Side-chain requirements of a nanobody designed against a DUF5666 domain

The target was a DUF5666 domain-containing protein from Verrucomicrobiota, possibly one domain of it, with the sequence: MNLIYGEIVEVEVEDGMRFGNVTVSGAMKKVSLDLVQDVKKGDKVLLCDGVAIAKSNDSQITNFGNHVLGDSR

The starting binder was a nanobody (VHH) of 124 residues: EVQLVESGGGLVQPGGSLRLSCAASGRTDSVFFMGWYRQAPGKGRELVAGIVYSDNEIGYADSVKGRFTISRDNAKNTLYLQMNSLRPEDTAVYYCAFAIRTDKGGGFRTFPYWGQGTLVTVSS

The site combined target strands bearing Cys48, Val51, Ile53 and Ala54 with loops around the N-terminus, Asp34 to Gln37, Asp49 and Ile61 to His67. The nanobody met it with all three CDR loops and part of its framework. Residues are numbered sequentially along each chain, without an antibody numbering scheme. All structures and outcomes came from comparing computer predictions, and none was measured. Each mutant carried one edit and was judged against the reference, the best design up to that point.

The G59A variant was predicted to bind the target better. In the binder's CDR2, Gly59 had only grazed target Phe64, whereas alanine lay lightly against Leu3, Leu46, Ile61, Thr62 and Asn63. Nearby, binder Val52, Asp55 and Glu57 all gained contacts with target Asn2. The added methyl group may have filled a small, partly hydrophobic space and settled the loop against the N-terminus. This mutant became the reference.

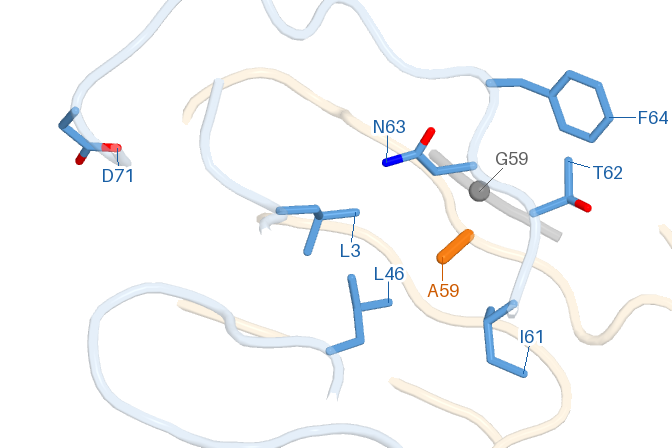
G59A among target Leu3, Leu46 and Ile61 to Phe64, with the old side chain gray, the new one orange and target residues blue. Each close-up shows one of several predicted models, with close polar atoms joined by dashes; the discussion ignores those that don't recur across predictions.

For F33I, the computed verdict on binding was unfavorable. Phe33, in the binder's CDR1, had rested against target Leu35, Cys48 and Ile53. Isoleucine kept Cys48 and Ile53 but lost Leu35, suggesting that a shorter, branched side chain could not span this hydrophobic patch. Phenylalanine was retained.

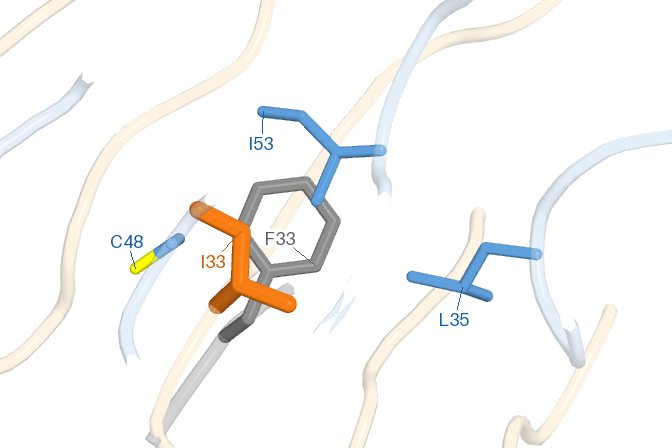
F33I with target Leu35, Cys48 and Ile53.

When D55N was modeled, the stability of the complex was essentially unaffected. Asp55 in CDR2 had formed a hydrogen bond with target Asn2, which the uncharged asparagine merely brushed. A bond from binder Asp62 to target Thr62 also disappeared. Neither seemed to contribute much, as is common where water can substitute for a polar partner. The reference stood.

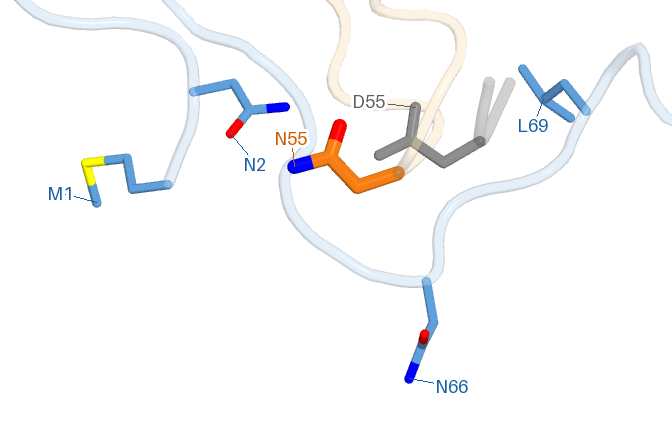
D55N near target Met1, Asn2 and Asn66.

The model suggested that E57F left affinity lower than before. Glu57, also in CDR2, had hydrogen-bonded to the backbone of target Asn2 and lain against Leu3. Phenylalanine instead touched Asn2, Gly65 and Asn66. Binder Asp55 picked up target Met1, but it and Val52 both lost Asn2. A ring cannot replace a carboxylate as a partner for backbone amides, which may explain the result. The edit was discarded.

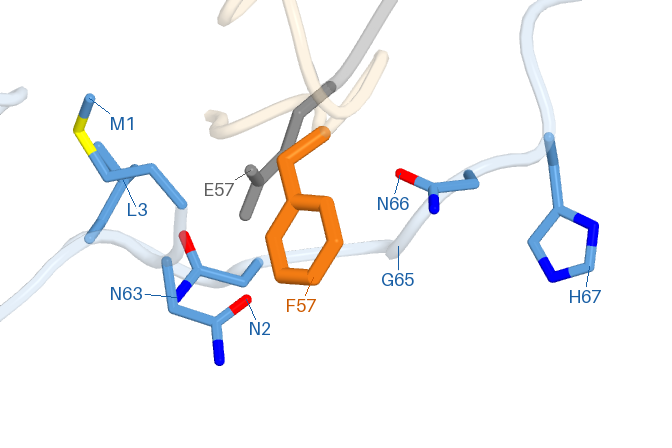
E57F with target Asn2, Leu3, Gly65 and Asn66.

With R101G, predicted binding held steady. Arg101 in CDR3 had formed a salt bridge with target Asp49, and glycine made no lasting contact. Elsewhere, binder Ile58 and Tyr60 lost backbone bonds to target Phe64 and Thr62, while binder Leu47 gained target Ile53 and binder Asp62 moved from target Thr62 to Asn63. Either the salt bridge was worth little or these shifts offset its loss. Arginine stayed.

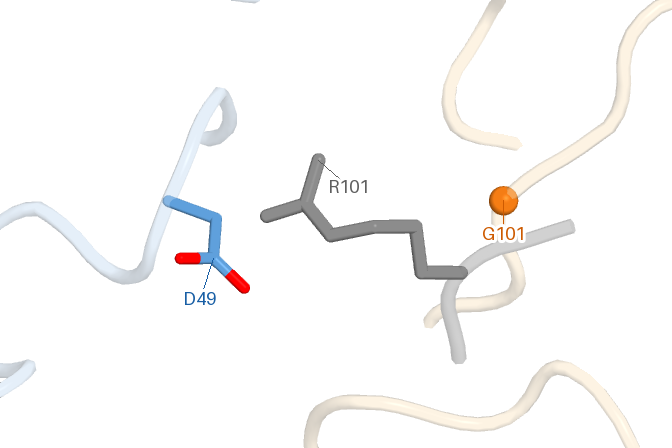
R101G beside target Asp49.

Applying E57V to the binder was expected to reduce binding. Valine preserved the contact with target Leu3 but could not bond to the Asn2 backbone, and binder Val52 and Asp55 again lost Asn2. New framework contacts with target Gln37 and Ile53 evidently did not compensate. Since a small hydrophobic residue fared poorly too, bulk alone was unlikely to be the problem, and Glu57 was kept.

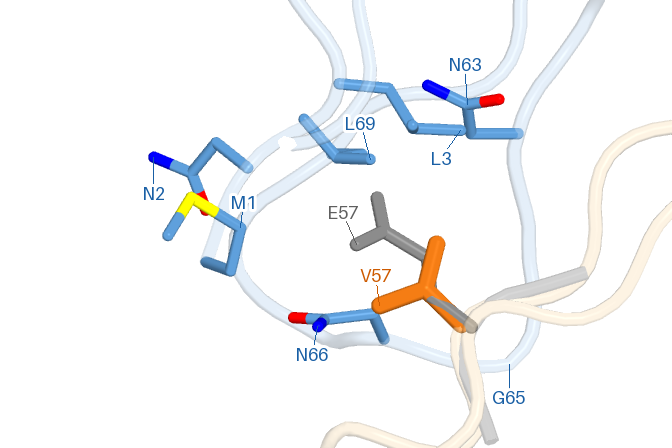
E57V with target Met1, Asn2 and Leu3.

The F33M variant probably bound less well, according to the model. Like isoleucine, methionine held on to target Cys48 and Ile53 but missed Leu35, with no contact changes elsewhere. A long, flexible chain was apparently no substitute for the broad face of the ring, and the edit was dropped.

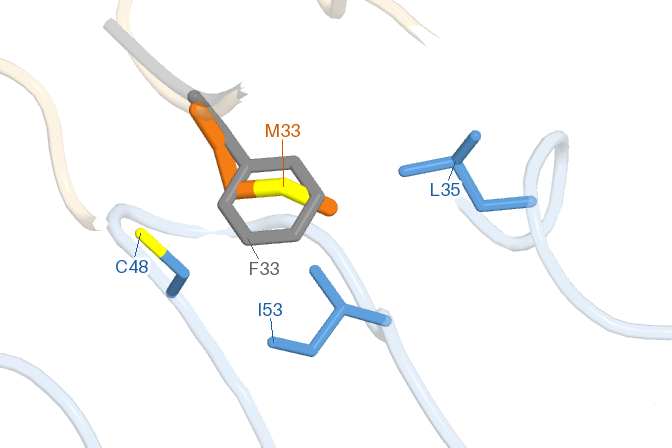
F33M with target Leu35, Cys48 and Ile53.

For R109V, the predicted effect on binding was neutral. Arg109 in CDR3 had leaned on target Met17, outside the main site. Valine made no persistent contact, while binder Leu47 gained target Ile53. The Met17 contact thus appeared dispensable, and the reference was unchanged.

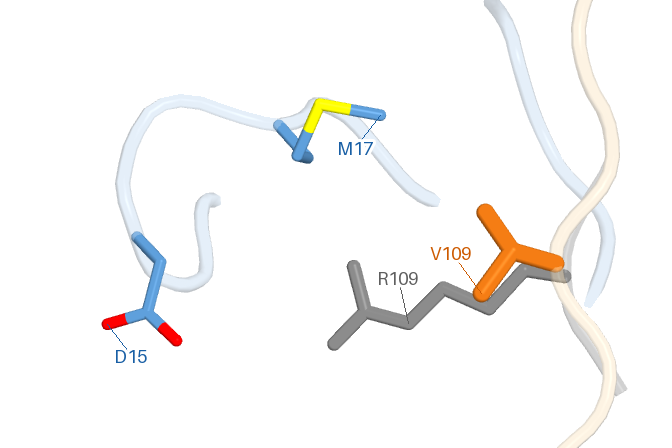
R109V near target Asp15 and Met17.

When F33L was modeled, the complex was destabilized. Leucine retained only target Ile53, giving up Leu35 and Cys48, and binder Val52 lost target Asn2. Every aliphatic replacement had now missed Leu35, which suggested that hydrophobicity was insufficient without the reach and shape of the ring. Phe33 remained.

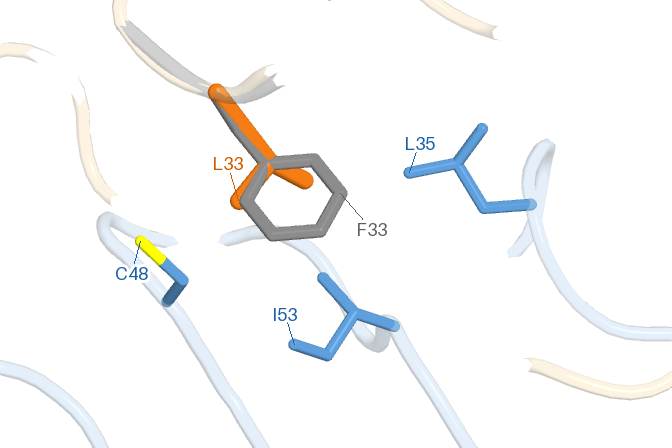
F33L with target Leu35, Cys48 and Ile53.

The model indicated that T110Y raised affinity. Thr110 in CDR3 had hydrogen-bonded to target Ser32 and touched Val51. Tyrosine gave up Ser32, but lay across Asp49, Gly50 and Val51 and formed a hydrogen bond with Asp49. Glycine leaves the backbone exposed, so this turn plausibly suited a flat ring with a polar tip. Binder Glu57 also gained target Met1, although the backbone bonds from binder Ile58 and Tyr60 were lost. This mutant became the reference.

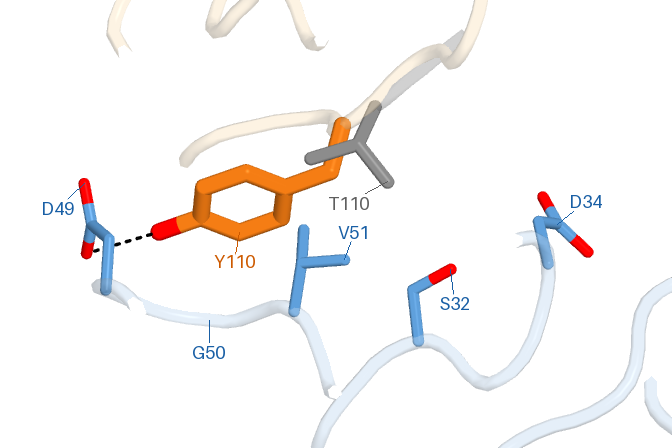
T110Y with target Ser32, Asp49, Gly50 and Val51.

With E57I, predicted binding deteriorated. In the current reference, Glu57 lay against target Met1 and Leu3 and bonded to the backbone of Asn2 and Leu3. Isoleucine kept only the nonpolar contact with Leu3. Binder Phe32 and Val52 gained Met1, but Val52 and Asp55 once more lost Asn2. The recurring pattern implied that the glutamate held the target's N-terminus in place for its neighbors, and the edit was set aside.

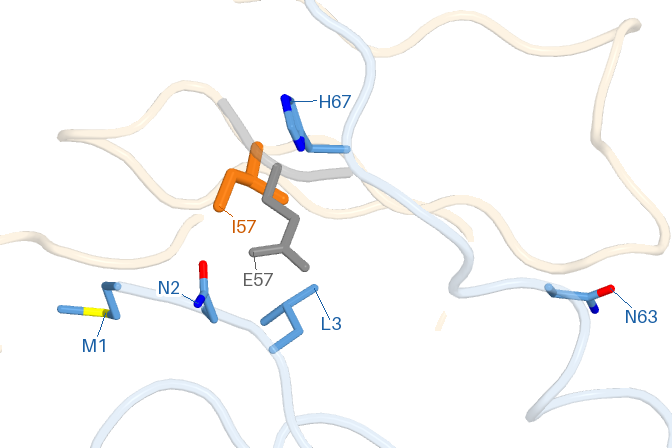
E57I with target Met1, Asn2 and Leu3.

Introducing F32I was expected to increase binding. Phe32 in CDR1 had touched target Cys48, Asp49 and Val51, whereas isoleucine touched only Asp49. Meanwhile, binder Tyr110 gained a hydrogen bond to the backbone of target Gly50, and binder Asp62 met target Asn63. The smaller side chain may have given the tyrosine room to seat itself on the turn, since its own contacts did not explain the gain. The edit was carried into the reference.

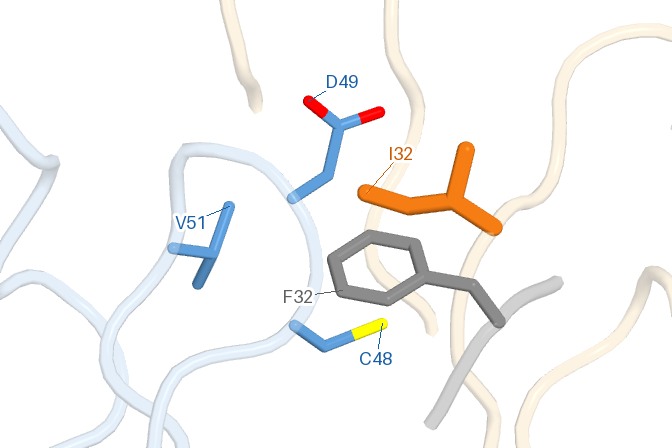
F32I with target Cys48, Asp49 and Val51.

The Y110S variant was predicted to bind more weakly. Serine bonded to target Ser32, as threonine had, but surrendered all of the tyrosine's contacts with Asp49, Gly50 and Val51. The binder also shifted on the target, rearranging its framework contacts along target residues 60 to 64. A hydroxyl without the ring seemed unable to anchor CDR3 on the turn, so tyrosine stayed.

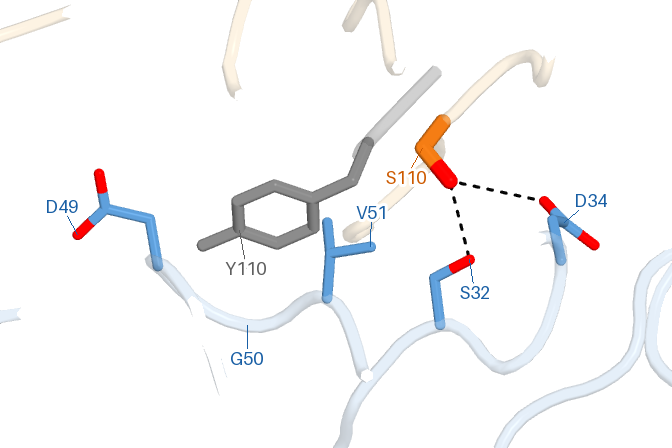
Y110S with target Ser32, Asp49, Gly50 and Val51.

For P112S, the computed verdict was favorable. Serine at this CDR3 position lay against target Asp34 and Leu35, just as proline had, and the only other change was the loss of a contact between binder Glu46 and target Ile61. The contacts therefore offered no explanation, although releasing proline's backbone constraint might have let the loop relax. This mutant became the reference.

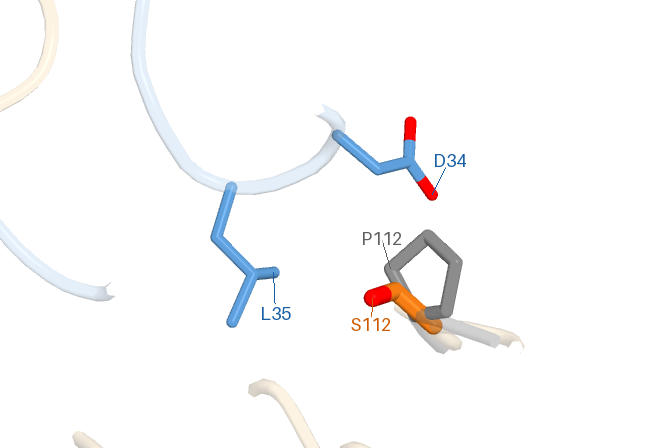
P112S with target Asp34 and Leu35.

Modeling Y110P gave a less stable complex. Proline touched only target Val51 and lost the hydrogen bonds to Asp49 and Gly50, while binder Asp55 lost its bond to target Asn2. Binder Arg109 gained a salt bridge with target Asp15 and contacts with Met17 and Phe19, but these peripheral additions apparently could not make up for uncovering the turn. The edit was not kept.

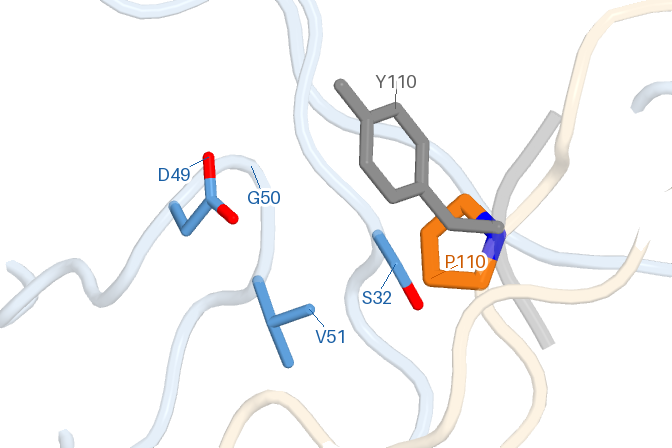
Y110P with target Asp49, Gly50 and Val51.

The model suggested that Y110L lowered affinity. Leucine still covered target Gly50 and Val51, but it neither reached Asp49 nor offered a hydrogen-bonding group. Binder Ala99 lost target Val51, while binder Ser112 gained a bond to target Asp34. Taken with serine and proline, this suggested that the position benefited from both a broad surface and a far-reaching hydroxyl. Tyr110 was retained.

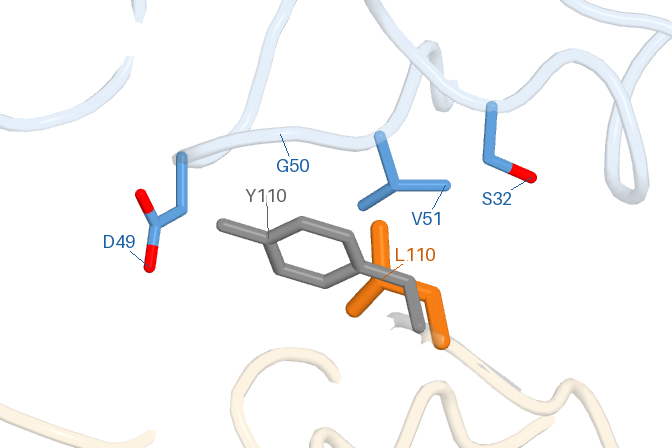
Y110L with target Asp49, Gly50 and Val51.

With R109L, predicted binding remained about the same. Arg109 had no stable target contact in this reference, and leucine made none either. As with valine, the position appeared to lie outside the working interface, and the reference stood.

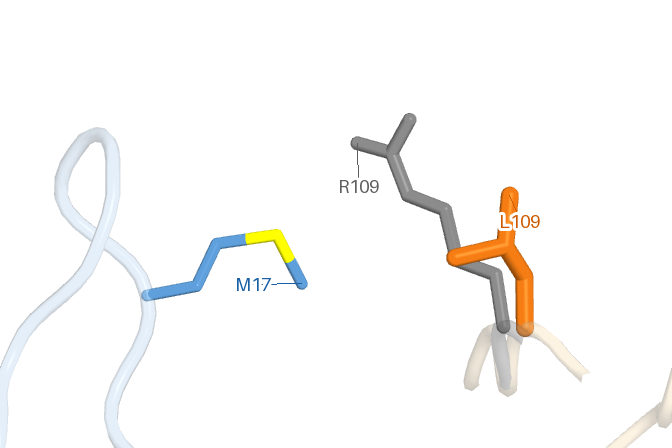
R109L near target Met17.

The best design combined G59A, T110Y, F32I and P112S. It was predicted to bind far better than the starting nanobody, and its interface was modeled with confidence.

Its sequence was: EVQLVESGGGLVQPGGSLRLSCAASGRTDSVIFMGWYRQAPGKGRELVAGIVYSDNEIAYADSVKGRFTISRDNAKNTLYLQMNSLRPEDTAVYYCAFAIRTDKGGGFRYFSYWGQGTLVTVSS

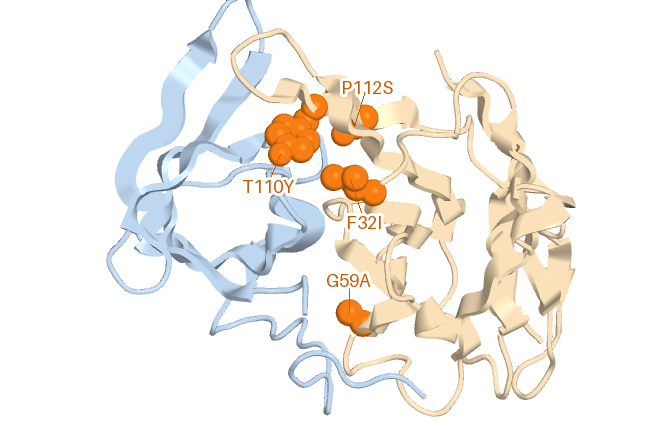
The final complex, with the target pale blue, the binder pale orange and the side chains that differ from the start shown as orange spheres.

Overall, the predictions favored three anchors on the binder: a phenylalanine at 33 spanning target Leu35, Cys48 and Ile53, a glutamate at 57 bonding to the backbone of target Asn2 and Leu3, and a tyrosine at 110 covering and hydrogen-bonding to the target's Asp49 to Val51 turn. Around these, they preferred alanine to glycine at 59, isoleucine to phenylalanine at 32 and serine to proline at 112. The charges at binder positions 55, 101 and 109 appeared dispensable where tested, while framework Tyr37, Arg45, Leu47 and Trp114 contacted the target but were never varied. The changes to avoid, on these predictions, were aliphatic residues at 33, hydrophobic residues at 57, and replacements at 110 that gave up the tyrosine's ring and reach.